A phenylalanine in a surface loop is the most distinctive residue of this site on a thioredoxin domain-containing protein from Cytophagales. Near it lies a strand whose backbone is available for hydrogen bonding, with charged side chains on either side. The binder is a nanobody, numbered sequentially along its chain instead of by an antibody scheme. All structures and outcomes here are computed, and no affinity has been measured.

Target sequence: MQNRVLYFTSPGCSVCKVLKPKVKSLVEARYPNLEWREINIAEEREIAAQYSVFTVPVLIIELEGKEYVRLIRAFSLDEVQEKTDRIYSLLFEN

Starting nanobody: QVQLQESGGGLVQAGESLRLSCAASGGTFRILDMGWFRQAPGKEREFVASIDVDDGRTYAMDFVKGRFTISRDNSKNTLYLQMNSLKPEDTAVYYCAAIAKDLYSRYGSAKEYWGQGTQVTVSS

Predicted structure:
Amino acid sequence: MQNRVLYFTSPGCSVCKVLKPKVKSLVEARYPNLEWREINIAEEREIAAQYSVFTVPVLIIELEGKEYVRLIRAFSLDEVQEKTDRIYSLLFEN
Amino acid sequence: QVQLQESGGGLVQAGESLRLSCAASGGTFRILDMGWFRQAPGKEREFVASIDVDDGRTYAMDFVKGRFTISRDNSKNTLYLQMNSLKPEDTAVYYCAAIAKDLYSRYGSAKEYWGQGTQVTVSS
């Protein structure tokens, strides 16, 4: 079972392009045990549907195959950090 | 806080049409997106179509293109799904979904709201 940050985007999403490097940097620096996975909803339609994602950007955090965080459209790095810190410490008590 | 109520489902014969409606109501909110999903017995829920409320851009799965049309009436805050040339494979519970943000919330992230679903059954 995977521990992942899923970042949903599309080619026409300018906000997604601006936000991606900031969130990816945060995740790589602060949450090294989470794999970063970018999903283009225009190309990976079945995966987007499986996660019920029909807008972008969306950030989902999966721990051991279960979803714990879902942030939709207009979220900040502070929200990402606050929500992720809470669940990350429970699994990776470092 | 946002409530979604679907209507317009029922039993129809193959080749017929149905129009689903979804009325959005509740407190002070801004709807950003609305969409339709469906779930057939024994299958996972699947995305059908959505509309961006601000720019009107629509996004639909290939399996419904040419048969289903998503639209929205801004004056009534109501989402529609016009379903033409219905097939038995379209039999499912159809769910309305909305992405909405509380106008007075200090948090940036929107929330997902779901209706209870409306049954569409297509007989041959």

In the starting model, the binder's Phe37, Phe47, Ser50, Ala97 and Ile99 surround that phenylalanine, the target's Phe54. Binder residues 108 to 110, in CDR3, form hydrogen bonds with the target's Ile72, Ala74 and Glu79. The binder's Asp33 and Asp52 pair with the target's Arg73, and its Glu112 with the target's Arg70. Each step makes one replacement in the running best, which is initially this design.

## Step 1: I99L

Predicted binding to the target is impaired by I99L. The binder's Ile99, in CDR3, rests against the target's Phe54, Thr55 and Ile72, whereas the leucine variant cannot be placed with confidence. Leucine has the same volume as isoleucine but branches one carbon farther from the backbone, so shape probably matters here. Ile99 stays.

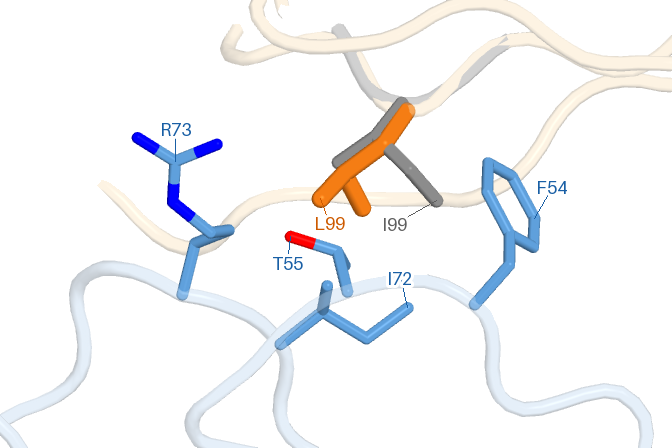
I99L, laid onto the earlier design's pose, with the old side chain in gray, the new one in orange and the target's Phe54, Thr55, Ile72 and Arg73 in blue. The close-ups each come from a single predicted structure, whose polar contacts are dashed; the text follows the consensus of the predictions, so the two can differ.

## Step 2: L32D

Incorporating L32D is expected to reduce affinity. Leu32, in the binder's CDR1, lies against the target's Arg73. Aspartate could in principle form a salt bridge there, but no reliable complex emerges. Arginine also offers a long hydrocarbon stem, which leucine may cover better than a short, charged group can. Leu32 is retained.

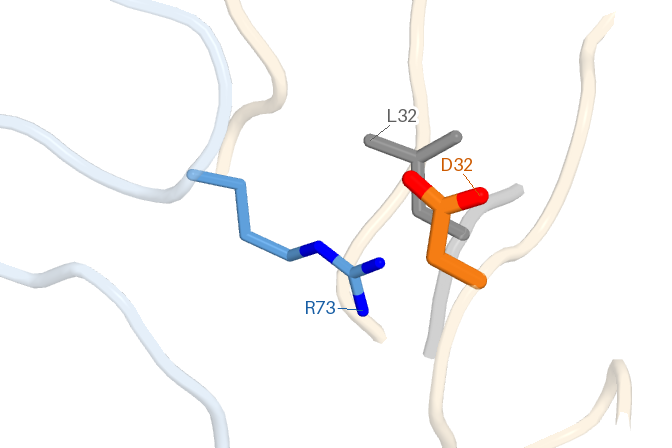
L32D beside the target's Arg73.

## Step 3: G35I

G35I is a predicted loss for binding. The binder's Gly35, in CDR1, only grazes the target's Phe54, and with isoleucine the binding mode becomes uncertain. What looks like a gap to fill may be clearance that the aromatic ring needs. The glycine remains.

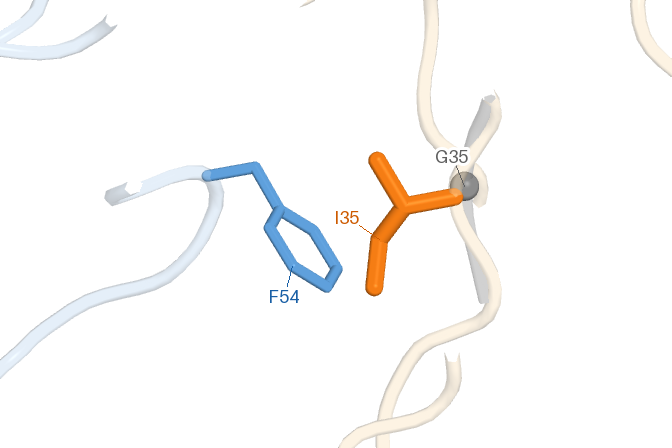
G35I, laid onto the earlier design's pose, near the target's Phe54.

## Step 4: S109R

The modelled interaction with the target suffers in the S109R variant. Ser109, in CDR3, touches the target's Leu71 and hydrogen-bonds through its hydroxyl to the backbone of Ile72, while its own backbone bonds to Ala74 and Glu79. The arginine variant has no dependable pose. A long side chain plausibly cannot fit where the two chains approach so closely, and the serine is kept.

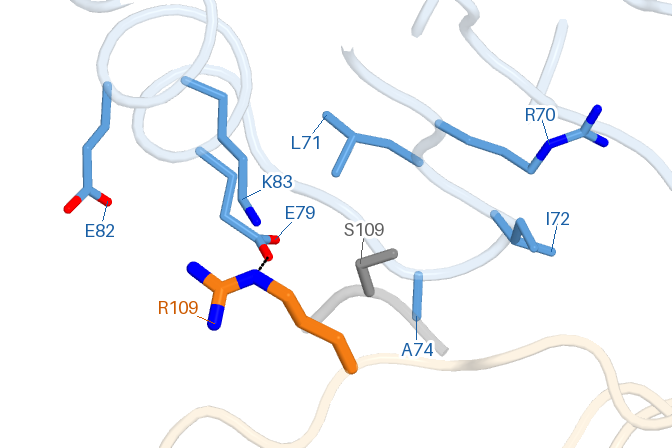
S109R among the target's Arg70, Leu71, Ile72, Ala74, Glu79, Glu82 and Lys83.

## Step 5: D33E

With D33E, computed binding is impaired. Asp33, in CDR1, packs against and hydrogen-bonds to the target's Thr55 and forms a salt bridge with Arg73. Glutamate preserves the charge, yet its complex is poorly defined. One extra methylene may carry the carboxylate past the point where it can serve both partners, so Asp33 stays.

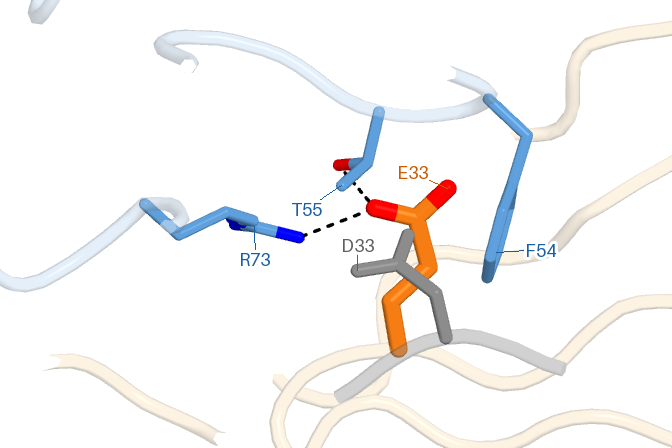
D33E with the target's Phe54, Thr55 and Arg73.

## Step 6: G108M

Introducing G108M is predicted to lower affinity. Gly108, in CDR3, uses its backbone to hydrogen-bond to the target's Glu79, and the methionine variant finds no convincing placement. Glycine permits backbone angles that other residues disfavor, and the loop may need either that freedom or the absence of bulk. The running best is unchanged.

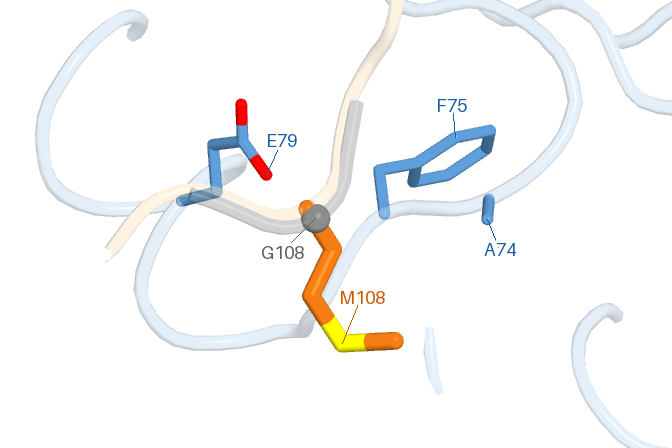
G108M near the target's Ala74, Phe75 and Glu79.

## Step 7: S109K

On the computed evidence, S109K is a loss for binding. Lysine gives up the serine hydroxyl that bonds to the backbone of the target's Ile72, and the resulting pose is unreliable. As with arginine, any attraction to the target's Glu79 seems unable to pay for the added length. The replacement is discarded.

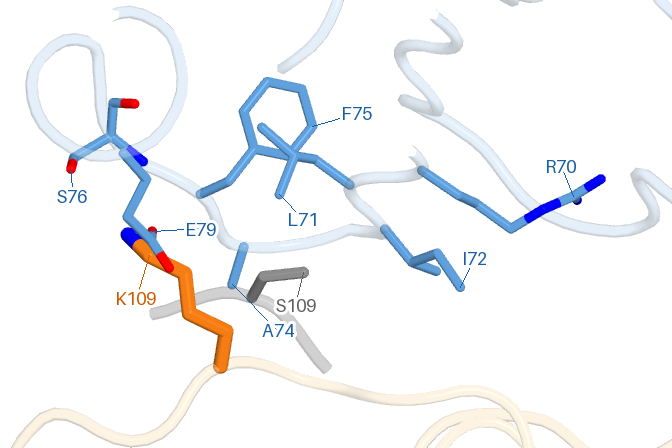
S109K, laid onto the earlier design's pose, with the target's Arg70, Leu71, Ile72, Ala74, Phe75, Ser76 and Glu79.

## Step 8: S109Y

The predicted interaction between the target and the S109Y variant suffers. Tyrosine has a hydroxyl, but at the far end of a rigid ring, where it is unlikely to reproduce serine's bond to the target's Ile72. No trustworthy complex results. Since this side chain is neutral, bulk is a better common explanation than charge, and Ser109 remains.

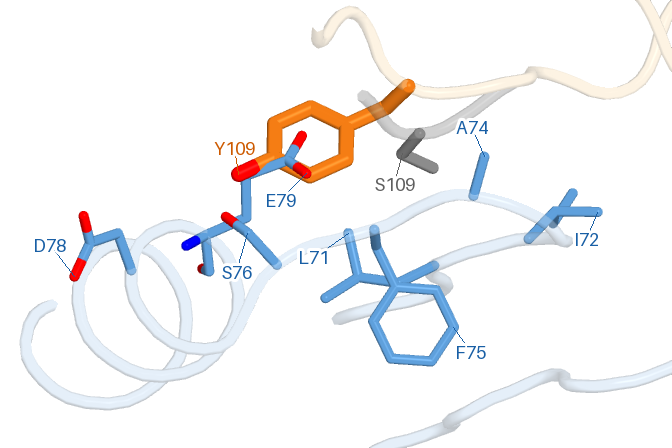
S109Y, laid onto the earlier design's pose, with the target's Leu71, Ile72, Ala74, Phe75, Ser76, Asp78 and Glu79.

## Step 9: D33W

Modelled binding is impaired under D33W. Tryptophan removes the carboxylate that engages the target's Thr55 and Arg73, and although an indole can stack on arginine, the variant is not docked with confidence. Together with D33E, this suggests that the position needs a short acidic side chain. Asp33 is kept.

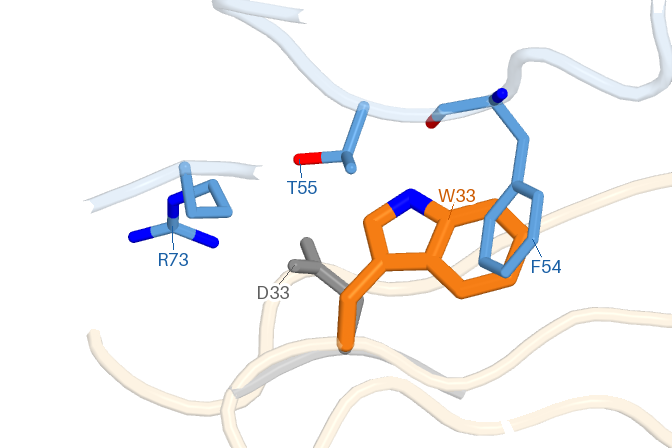
D33W, laid onto the earlier design's pose, with the target's Phe54, Thr55 and Arg73.

## Step 10: S50F

Incorporating S50F is predicted to reduce affinity. The binder's Ser50, in CDR2, touches the target's Phe54 and hydrogen-bonds to its backbone. Phenylalanine cannot make that bond, and the variant's placement is doubtful. As at position 35, a larger residue may take up space that the target's ring needs. The serine stays.

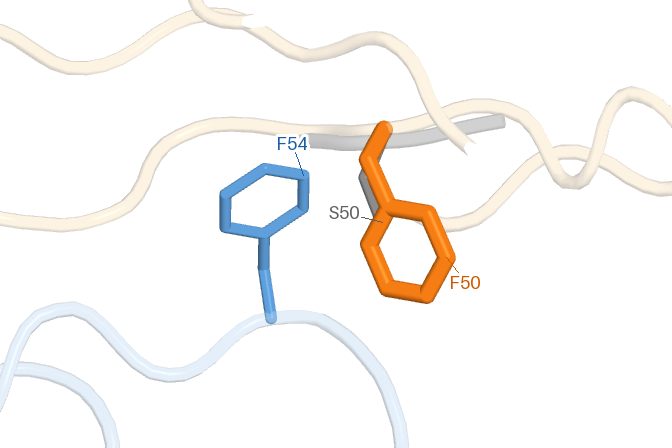
S50F, laid onto the earlier design's pose, beside the target's Phe54.

## Step 11: E112F

E112F counts as a predicted loss for binding. Glu112, in CDR3, forms a salt bridge with the target's Arg70 and leans on Ile72, while the phenylalanine variant has no well-supported pose. The replacement removes a charge and adds a rigid ring at once, so this step alone cannot separate the two effects. It is not adopted.

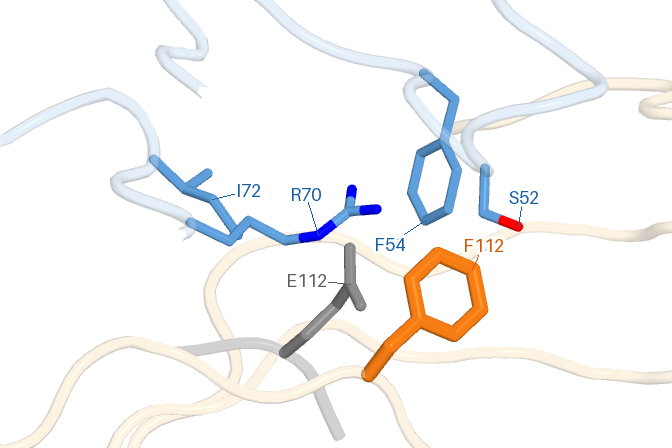
E112F with the target's Ser52, Phe54, Arg70 and Ile72.

## Step 12: L32I

The computed interaction suffers with L32I. Isoleucine is as hydrophobic as the leucine that lies on the target's Arg73, yet the complex becomes uncertain. Isoleucine and aspartate both lack leucine's forked hydrocarbon tip, which may be what fits against the arginine. The starting design is still the running best.

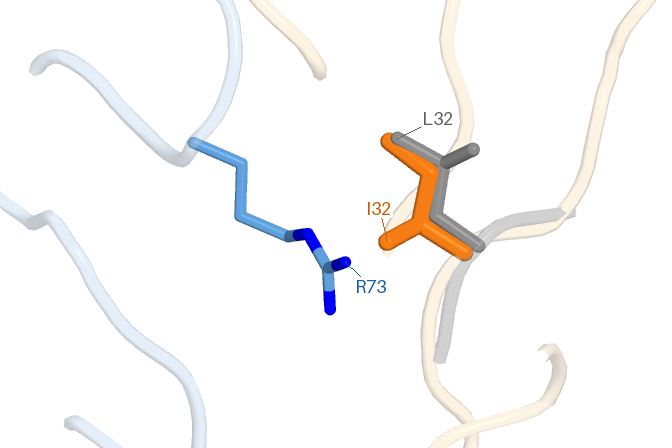
L32I beside the target's Arg73.

## Step 13: I99V

Predicted binding to the target is improved by I99V. Valine still packs against the target's Phe54 and Ile72, though no longer against Thr55. Elsewhere, the binder's Tyr107 leaves the target's Glu79, and Ser109 loses its backbone bond to Ala74.

These losses do not explain the gain. Valine does keep the branch next to the backbone that isoleucine has and leucine lacks, so the position may prefer that shape in a smaller size. The I99V variant becomes the running best.

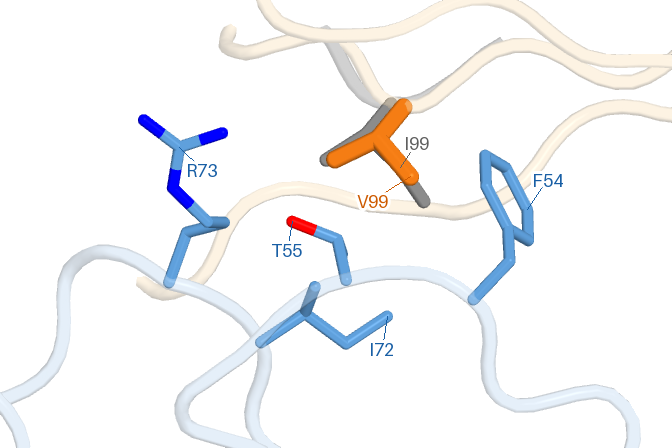
I99V with the target's Phe54, Thr55, Ile72 and Arg73.

## Step 14: S109V

Incorporating S109V is expected to reduce affinity sharply. In the running best, Ser109 still touches the target's Leu71 and bonds to Ile72 and Glu79, whereas valine leaves no credible binding mode. Even this modest enlargement may be too much when it also removes the hydroxyl. The running best keeps Val99 and Ser109.

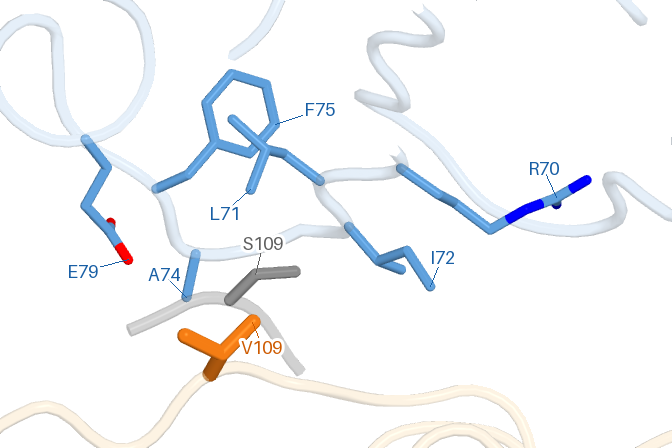
S109V, laid onto the earlier design's pose, with the target's Arg70, Leu71, Ile72, Ala74, Phe75 and Glu79.

## Step 15: D52N

By prediction, D52N is a gain for binding. The binder's Asp52, in CDR2, began in a salt bridge with the target's Arg73, but in the running best it only brushes that residue, as does the new asparagine. The binder's Gly108 also loses its hydrogen bond to the target's Glu79.

The contacts offer no clear reason for the gain. One possibility is that a carboxylate without a close partner costs more to shield from water than a neutral amide does. D52N is carried forward with I99V.

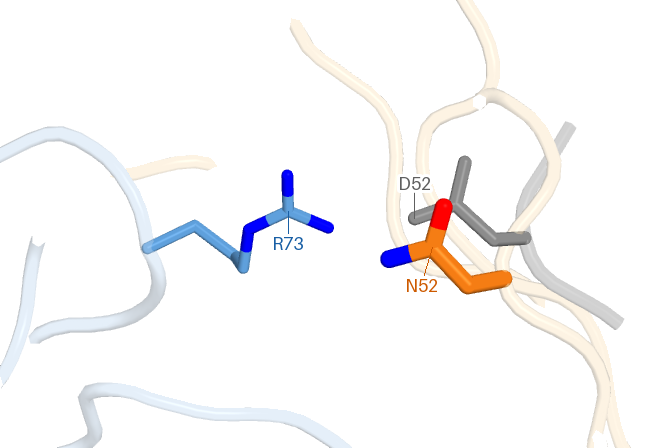
D52N near the target's Arg73.

## Step 16: A110I

The modelled interaction between the target and the A110I variant suffers. Ala110, in CDR3, packs against the target's Ile72, and their backbones share a hydrogen bond. Isoleucine loses both contacts and touches Arg73 instead. The neighboring Ser109 also loses its contact with the target's Leu71 and its bonds to Ile72 and Glu79. The larger side chain appears to push this whole segment off the strand, so Ala110 is retained.

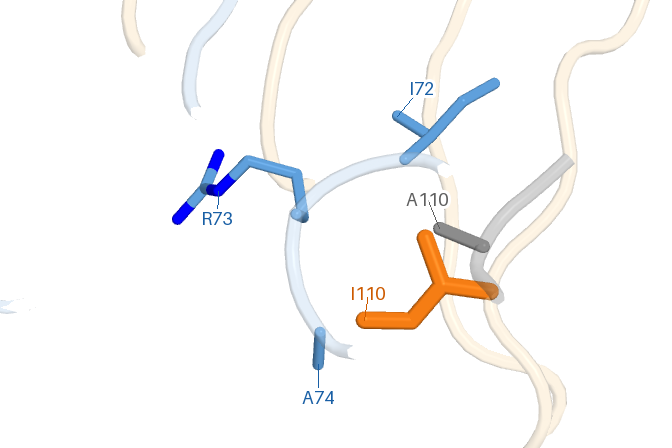
A110I with the target's Ile72, Arg73 and Ala74.

## Step 17: E112L

Computed binding is greatly improved under E112L. The salt bridge to the target's Arg70 and the packing on Ile72 give way to light touches on Ser52, Phe54, Arg70 and Ile72. New contacts appear in the framework, where the binder's Phe37 meets the target's Ala49 and its Trp114 meets the target's Ser52.

The benefit may therefore be indirect, with leucine letting the framework settle closer. The salt bridge is evidently dispensable, which points to the ring's size or shape as the problem in E112F, although that replacement was made in an earlier design. E112L joins the running best.

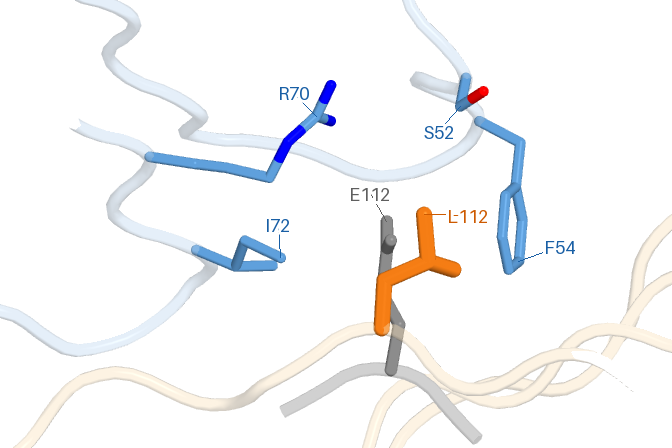
E112L with the target's Ser52, Phe54, Arg70 and Ile72.

## Step 18: S109G

Introducing S109G is predicted to lower affinity. In the running best, Ser109 has regained its backbone bond to the target's Ala74, and this is the only contact that glycine preserves. Those with Leu71, Ile72 and Glu79 disappear. Smallness alone is thus insufficient: all the replacements here are consistent with a need for a hydroxyl close to the backbone. Ser109 stays.

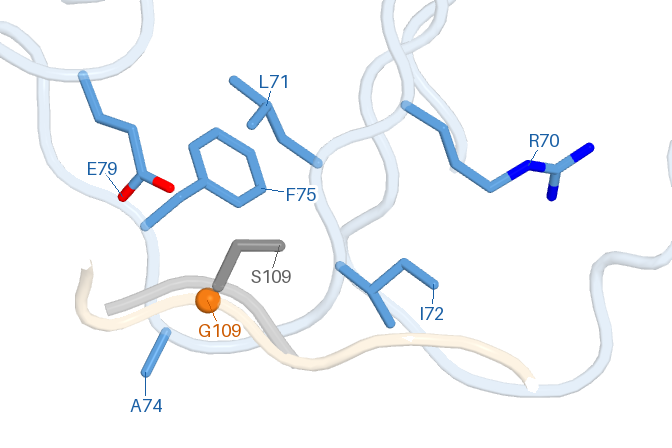
S109G with the target's Arg70, Leu71, Ile72, Ala74, Phe75 and Glu79.

## The resulting design

The best design overall carries D52N, I99V and E112L. It is predicted to bind far better than the starting nanobody, and its interface is modelled with confidence.

Final nanobody: QVQLQESGGGLVQAGESLRLSCAASGGTFRILDMGWFRQAPGKEREFVASINVDDGRTYAMDFVKGRFTISRDNSKNTLYLQMNSLKPEDTAVYYCAAVAKDLYSRYGSAKLYWGQGTQVTVSS

In this model, Val99 again touches the target's Thr55, and Gly108 again bonds to Glu79. The binder's Arg45 hydrogen-bonds to the target's Ser52, while the binder's Tyr59 and Met61 rest against the target's own Arg45.

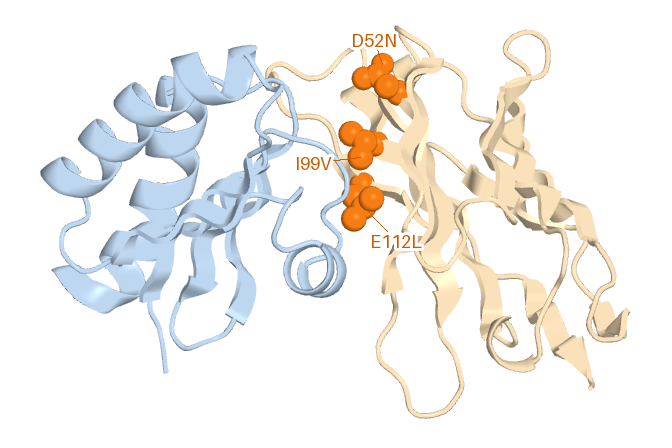
The whole final complex, with the target in pale blue, the binder in pale orange and the side chains that differ from the start as orange spheres.

## What this target wants from a binder

The predictions favor a snug enclosure for the target's Phe54, built from the binder's Phe37, Phe47 and Ala97, with glycine at 35, serine at 50 and a compact, beta-branched valine at 99. Along the target's Leu71 to Ala74 and at Glu79, they favor the small residues Gly108, Ser109 and Ala110, which allow close hydrogen bonding. At the target's Arg73, they favor leucine at binder position 32 and aspartate at 33, which also reaches Thr55.

Not every charge pair is worth keeping, since neutral asparagine at 52 and aliphatic leucine at 112 are both predicted to outperform the original acids. The changes to avoid, by these calculations, are added bulk around the target's Phe54 or along its strand, loss of the Ser109 hydroxyl, a phenyl ring at 112, and seemingly conservative swaps that move a branch or a charge out of place.